# Tuning a minibinder against an Agitococcus HIT protein

Our target is a histidine triad (HIT) family protein from Agitococcus.

Target sequence: MPTIFEKIIAGQAPCHKIAETNLALAFLDIRPLSKGHTLVIPKRHSLDLLAIEQHDLFAVMDLAQQVAKRQMTVLAADGITVWQHNRKAGGQDVFHFHTHVIPRWNGKKLNRPAPLATQQELAALAQLLQF

Starting binder sequence: SSDDDEEDIRAILRSMRKARREIRFYRRQIANLKRRKGGNMTKADRKRLKQLKFMVVIYSQALNDLIDELIAILERM

A model of the two together, with the target as the first chain:
């Protein structure tokens, strides 16, 4: 059964896109742990780190690096947290490989529980962060 | 602490209300599109309808996740 990420890749579900390459897609999380919290996914479905092919893994991590650099510049972040979860026991909640790129600021904790962002907030952030 | 749990509950409830508003908005857009077009939907109309349905799916999943988070807090109190 396709996940929501397959539907986003197919153009069947909208997202707030930051960037897209031949093999990978970056878009904003609707429940951000911090301003600009971004997901980076391979366009080909892979379950997790154990399943992803090396070419797709490199493409995802390359785009994640570019997203992180963009966040540092555009949002004046002080640092970046990168997370990737595998299987339910590892905290995975969508069964399509995805890397979280989370900008951080000194002295500021992550937003927990993660709030639901408005479409207006996400659209404005995507306009600033897209490349 | 119990004060932290109460703050977390309030934050979850605010996000649940946001999710419900988004679901209602997109359901209304679906109904309006079907009413205006009936059986005369173009290819672009069918693409738009599918996108609107997925917005409902996205926010429904977010609502379900928020409910699970709320239940988890309540169970440990």
């Amino acid at each position: 059964m396709p996940t929501i990420f397959e539907k986003i890749i197919a153009g069947q579900a909208p997202c707030h896109k930051i960037a897209e390459t031949n093999l990978a897609l970056a878009f904003l999380d609707i429940r951000p742990l911090s301003k600009g919290h971004t997901l980076v996914i391979p366009k080909r479905h892979s379950l997790d780190l154990l399943a992803i092919e090396q070419h797709d893994l490199f493409a995802v991590m390359d785009l994640a690096q570019q997203v992180a650099k963009r966040q540092m510049t555009v949002l004046a972040a002080d640092g970046i947290t990168v997370w990737q979860h595998n299987r339910k026991a590892g905290g995975q909640d969508v069964f399509h490989f995805h890397t979280h790129v989370i900008p951080r600021w000194n002295g500021k904790k992550l937003n927990r529980p993660a709030p639901l962002a408005t479409q207006q907030e996400l659209a404005a952030l995507a306009q600033l962060l897209q490349f | 602490s119990s004060d932290d749990d109460e703050e977390d509950i309030r934050a979850i409830l605010r996000s649940m209300r946001k999710a419900r508003r988004e679901i209602r908005f997109y359901r209304r857009q679906i109904a309006n599109l079907k009413r205006r077009k009936g059986g005369n939907m173009t290819k672009a109309d069918r693409k738009r309808l599918k996108q609107l349905k997925f917005m409902v799916v996205i926010y429904s999943q977010a609502l379900n996740d928020l409910i699970d988070e709320l239940i988890a807090i309540l169970e440990r109190m």

Every structure we discuss, and every verdict on whether a change helps, harms or preserves binding, comes from computation rather than measurement.

## Trial 1

We begin with A19L, E22N, M55F and L66V. In the binder's first helix, Ala19 and Glu22 graze target Leu116 and Gln119, respectively. In its second, Met55 rests on target Pro14 and Leu66 on target Arg31.

The variant ranks far lower than the start, with no reliable binding pose. Phenylalanine may crowd Pro14, or valine may fall short of Arg31, but we cannot separate the substitutions.

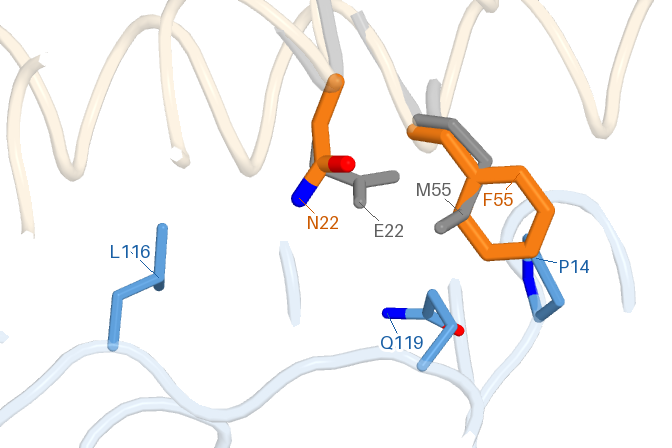
M55F and E22N near target Pro14, Leu116 and Gln119, with old side chains in gray, new ones in orange and target residues in blue. Throughout, dashed lines are the polar contacts of just the one model drawn; only those that persist from model to model count as bonds in the text.

## Trial 2

Again from the start, we try E22N, K47I, F54W and L66D. Binder Glu22 and Lys47 brush target Gln119 and Gly11. Binder Phe54 lies across target Lys7, Gln12 and Ala13, and Leu66 meets target Arg31.

The predicted effect is strongly negative, and no convincing complex forms. Tryptophan's bulk and the loss of leucine's packing are both suspects.

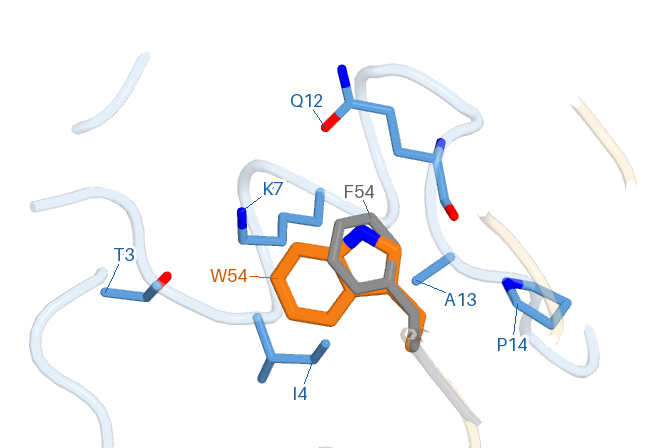
F54W beside target Ile4, Lys7, Gln12 and Ala13.

## Trial 3

Now F54Q alters that same aromatic contact, alongside K18W. Binder Lys18 leans on target Leu116 and hydrogen-bonds to its backbone.

This pair scores far below the start. The binder cannot be placed with confidence, so we have no new contacts to explain why.

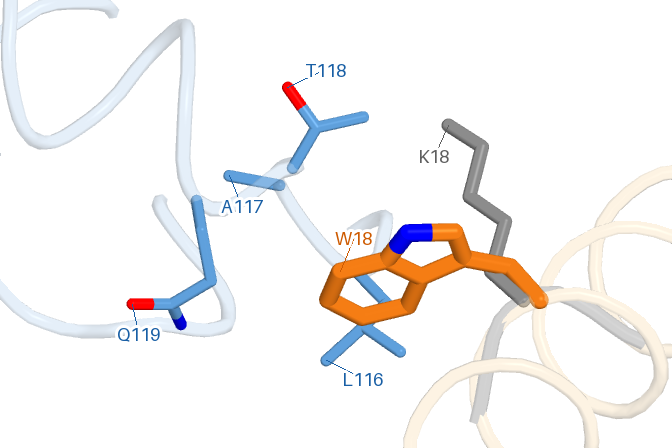
K18W beside target Leu116 through Gln119.

## Trial 4

Consider S15W, K50L, Q51Y and L66E. Binder Ser15 sits against target Leu116 and hydrogen-bonds to its backbone, while Lys50, Gln51 and Leu66 touch target Gln12, Pro14 and Arg31, respectively.

The design ranks much lower and lacks a dependable pose, so the start remains the running best. One plausible problem is that tryptophan cannot fit where a small serine approaches the target's backbone.

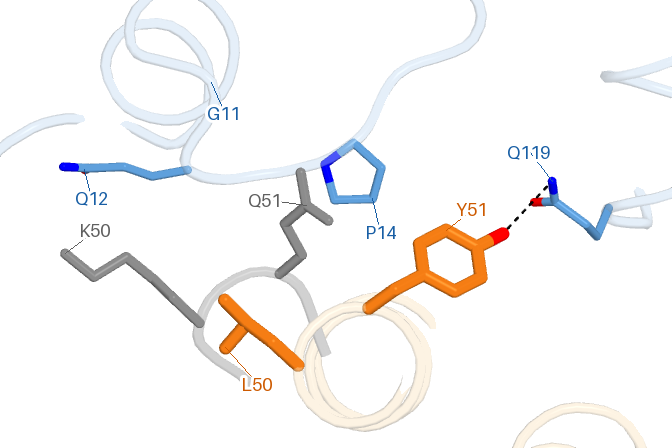
Q51Y and K50L near target Gly11, Gln12 and Pro14.

## Trial 5

Here is a single substitution, K50T. The lysine, in the binder's second helix, lies against target Gln12.

The predicted effect is positive, and K50T enters the running best. Threonine touches the same glutamine, so the contacts do not explain the gain. Perhaps a shorter side chain gives up less freedom of movement on binding.

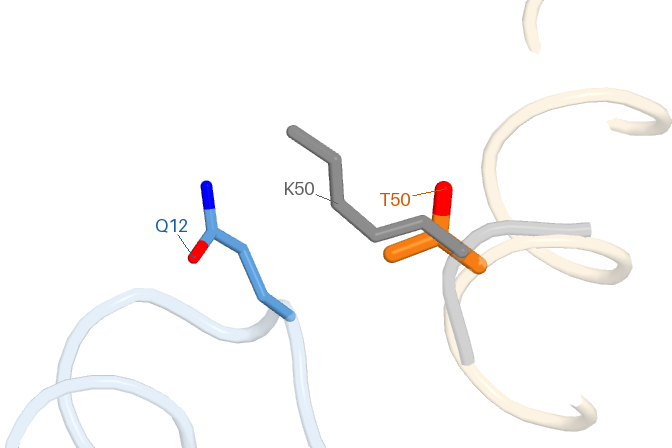
K50T next to target Gln12.

## Trial 6

Next we take F54V alone. In the running best, binder Phe54 covers target Ile4, Lys7, Gln12 and Ala13.

The variant scores below the running best. Valine retains only Ala13, and binder Thr50 loses its contact with Gln12. A small nonpolar side chain apparently gives up the ring's coverage and offers nothing in exchange.

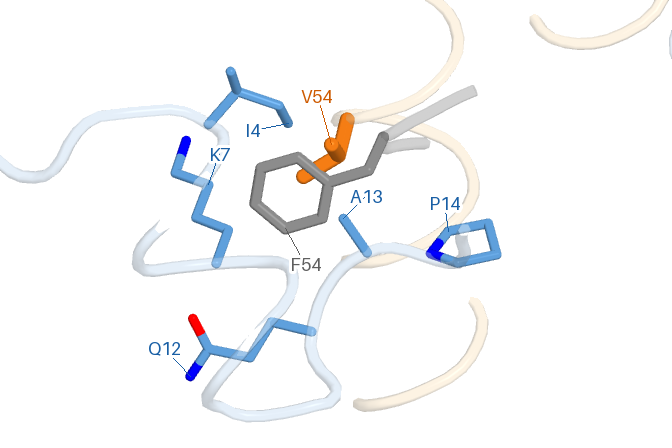
F54V among target Ile4, Lys7, Gln12 and Ala13.

## Trial 7

We return to the first helix with I12M and A19S. Binder Ile12 rests on target Pro113, and Ala19 just reaches target Leu116.

This design ranks lower. The binder adopts another pose, in which neither new residue keeps a stable contact. Packing against Pro113 may help hold the helix in register, though either substitution could cause the shift.

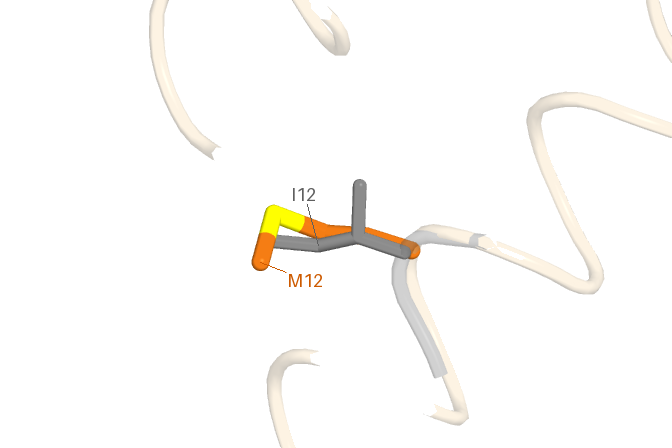
I12M, with no target residue near enough to draw.

## Trial 8

What about the conservative pair T50S and I58L? Binder Thr50 contacts target Gln12, and Ile58 contacts target Ile4.

The predicted effect is negative. Serine hardly reaches Gln12, and leucine trades Ile4 for target Ile30. Either difference could matter, suggesting that a methyl group or a branch point can count even when the chemistry is similar.

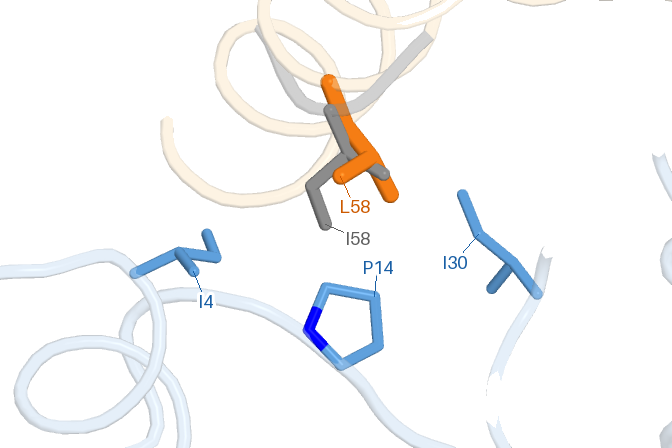
I58L with target Ile4, Pro14 and Ile30.

## Trial 9

D8V replaces an aspartate in the binder's first helix that lies against target Pro113.

The result scores below the running best. Valine keeps that contact, binder Ala11 also reaches Pro113, and binder Tyr59 gains a hydrogen bond to the backbone of target Ala117. However, binder Thr50 lets go of target Gln12. That loss may outweigh the gains, or valine may suit the helix less well.

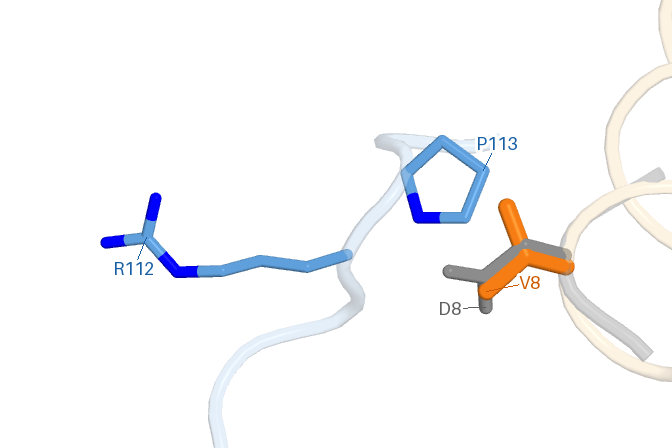
D8V beside target Arg112 and Pro113.

## Trial 10

Now we combine K18E, T50R, Q51N and F54V. Binder Lys18 engages target Leu116 and Thr118, while Thr50, Gln51 and Phe54 together cover target Ile4, Lys7 and Gln12 through Pro14.

The combination ranks far lower, with no trustworthy pose. F54V was unfavorable alone and probably contributes, but the others' share is unknown.

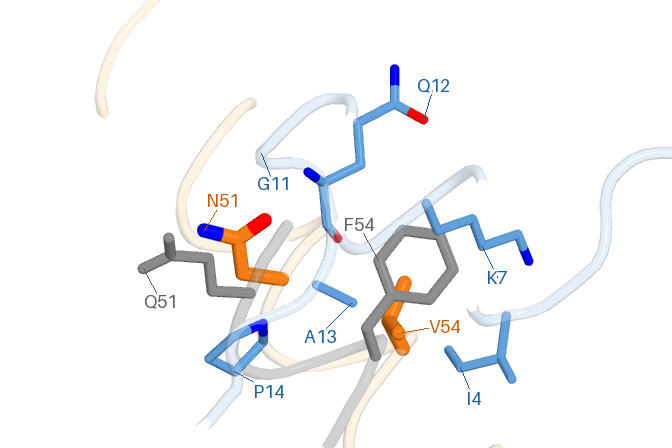
F54V and Q51N near target Ile4, Lys7 and Gly11 through Pro14.

## Trial 11

K18I and F54N revisit familiar positions. Binder Lys18 hydrogen-bonds to the backbone of target Leu116, and Phe54 spans target Ile4, Lys7, Gln12 and Ala13.

This pair scores above the running best, and we carry both forward. Ile18 loses the hydrogen bond but still nestles against target Leu116 and Thr118. Asn54 hydrogen-bonds to Lys7 and the backbone of Gln12 while touching Ala13. Elsewhere, binder Gln51 gains contact with target Gln12, and Met55 leaves target Gln119.

Asparagine plausibly replaces the ring's packing with polar bonds that valine cannot make. Glutamine in trial 3 came with a different partner, so we cannot isolate chain length or credit either substitution alone.

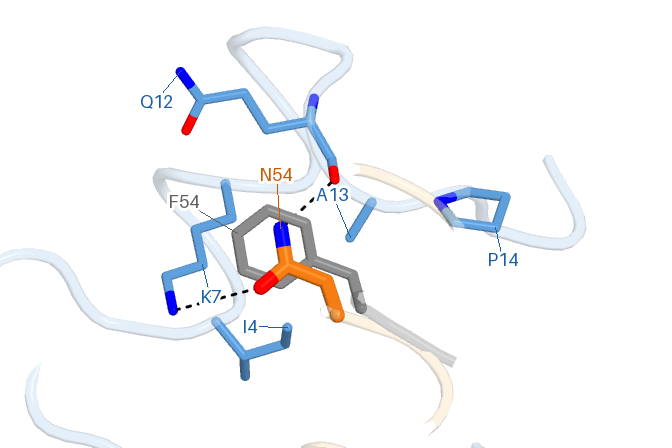
F54N facing target Lys7, Gln12 and Ala13.

## Trial 12

Our substitutions are A11W, E22N, K47Q and I58M. Binder Ala11 has no lasting contact, Glu22 and Lys47 skim target Gln119 and Gly11, and Ile58 sits on target Ile4.

Together, their predicted effect is negative. Trp11 reaches target Pro115, Met58 spans target Ile4 and Ile30, and Asn22 and Gln47 remain peripheral. Binder Tyr26 gains a hydrogen bond to Gln119, but Asn54 and Tyr59 lose packing against target Ala13 and Gln119. The new side chains may nudge established contacts apart.

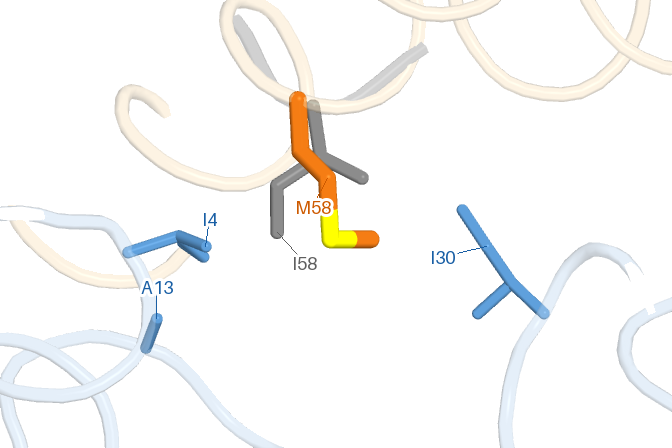
I58M with target Ile4, Ala13 and Ile30.

## Trial 13

A62I enlarges an alanine in the binder's second helix that only grazes target Leu116.

The design ranks about level with the running best, and Ala62 stays. Isoleucine reaches target Ile30 and Leu116, while binder Asn54 and Tyr59 again lose packing against target Ala13 and Gln119. Gains and losses seem to cancel.

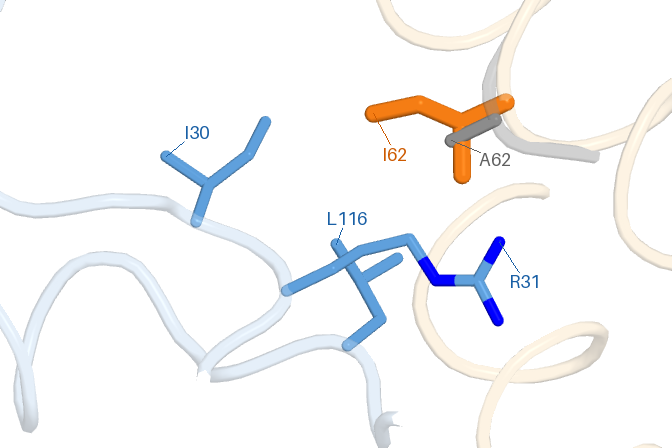
A62I near target Ile30, Arg31 and Leu116.

## Trial 14

Take Q51R. Binder Gln51 hydrogen-bonds to the backbone of target Gly11 and lies against target Gln12 and Pro14.

Arginine scores below glutamine. It keeps all those contacts, so they offer no explanation. Its added charge or flexibility might carry a cost.

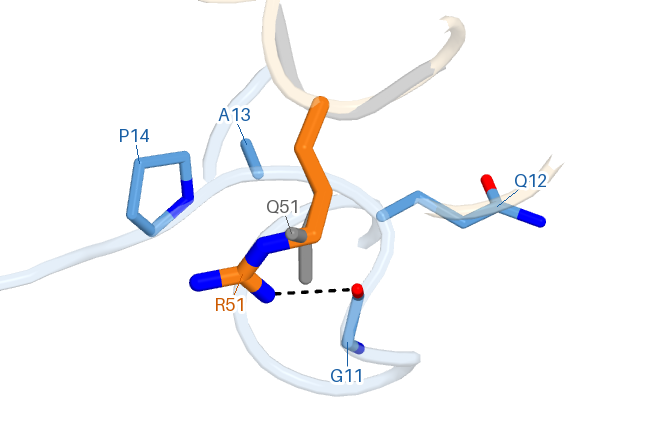
Q51R beside target Gly11 through Pro14.

## Trial 15

L66K and E69D both concern target Arg31, which rests against binder Leu66 and forms a salt bridge with binder Glu69.

The predicted effect is sharply negative, and the pose becomes uncertain. Lysine could repel the arginine, and the shorter aspartate may struggle to reach it.

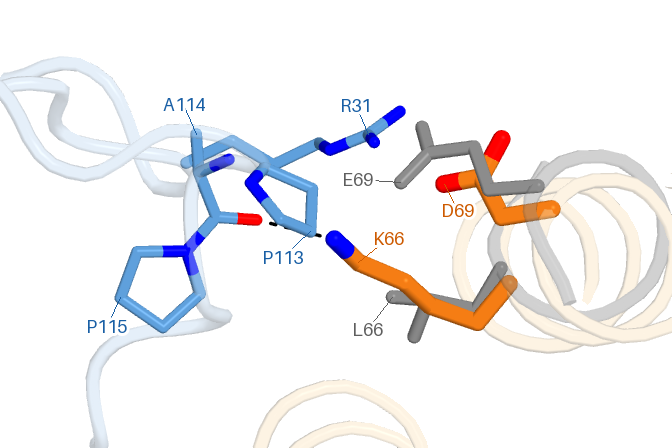
L66K and E69D with target Arg31 and Pro113 through Pro115.

## Trial 16

Now come A11L, A19F, Q51K and Y59N. The binder's Ala11 and Ala19 make little or no contact. Its Gln51 holds the target's Gly11 loop, and its Tyr59 touches target Leu116 and hydrogen-bonds to target Gln119.

The variant ranks far lower and docks differently. Leu11 and Phe19 meet target Leu116 and Pro115. Lys51 bonds to the backbone of target Thr73 and touches target Val74 and Ala76, while Asn59 hydrogen-bonds to target Lys35. The substitutions may have removed anchors that specified the earlier pose.

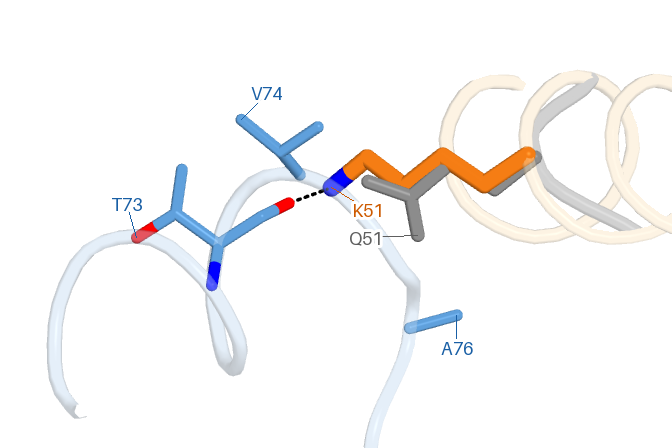
Q51K near target Thr73, Val74 and Ala76.

## Trial 17

In the first helix, we try I9A, A11I, I12L and L13R. Of these binder residues, only Ile12 has a steady partner, target Pro113.

The design ranks higher and becomes the running best. Ile11 now lies against target Pro113 and Pro115, Leu12 keeps Pro113, and Ala9 and Arg13 make no stable contact. Binder Asn54 gains packing against target Lys7, while Tyr59 loses packing against target Gln119 but keeps its hydrogen bond. Covering the nonpolar proline rings is a likely benefit, although no variant isolates it.

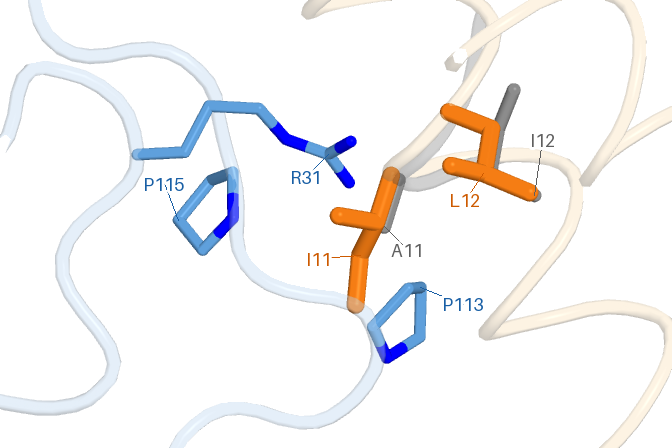
I12L and A11I with target Arg31, Pro113 and Pro115.

## What this target wants from a binder

The overall best comes from trial 17 and scores far above the start, with a confidently predicted interface. It carries I9A, A11I, I12L, L13R, K18I, K50T and F54N.

Final binder sequence: SSDDDEEDARILRRSMRIARREIRFYRRQIANLKRRKGGNMTKADRKRLTQLKNMVVIYSQALNDLIDELIAILERM

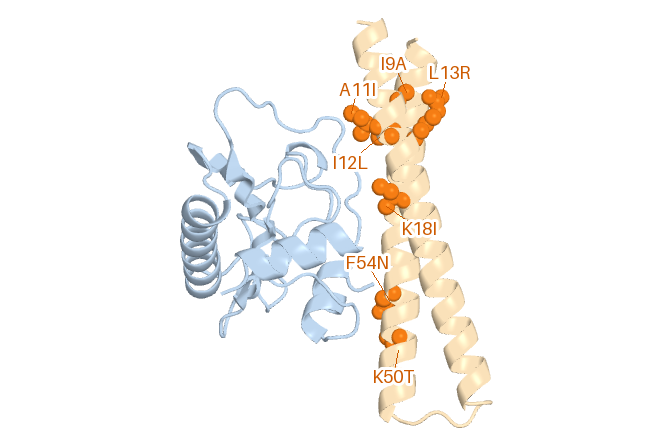
The whole final complex, with the target in pale blue, the binder in pale orange and side chains that differ from the start as orange spheres.

Along the binder's first helix, the predictions favor mostly nonpolar cover for the target loop from Pro113 to Thr118. Binder Ile11, Leu12 and Ile18 supply it, with Asp8 beside target Pro113 and a small Ser15 bonding to the backbone of target Leu116.

Against target Lys7 and Gly11 through Ala13, they favor neutral polar side chains on the second helix: a compact Thr50, and hydrogen-bonding Gln51 and Asn54. Further along, binder Met55 and Ile58 provide nonpolar packing for target Pro14 and Ile4, and Tyr59 bridges target Leu116 and Gln119. Target Arg31 is best served by a nonpolar neighbor and an acid, binder Leu66 and Glu69.

The predictions argue directly against valine at binder positions 8 and 54 and arginine at 51. From combined substitutions only, they also caution against tryptophan at 15, 18 or 54 and against charge at 66. Finally, extra contacts alone do not ensure better predicted binding, so check what each new side chain displaces.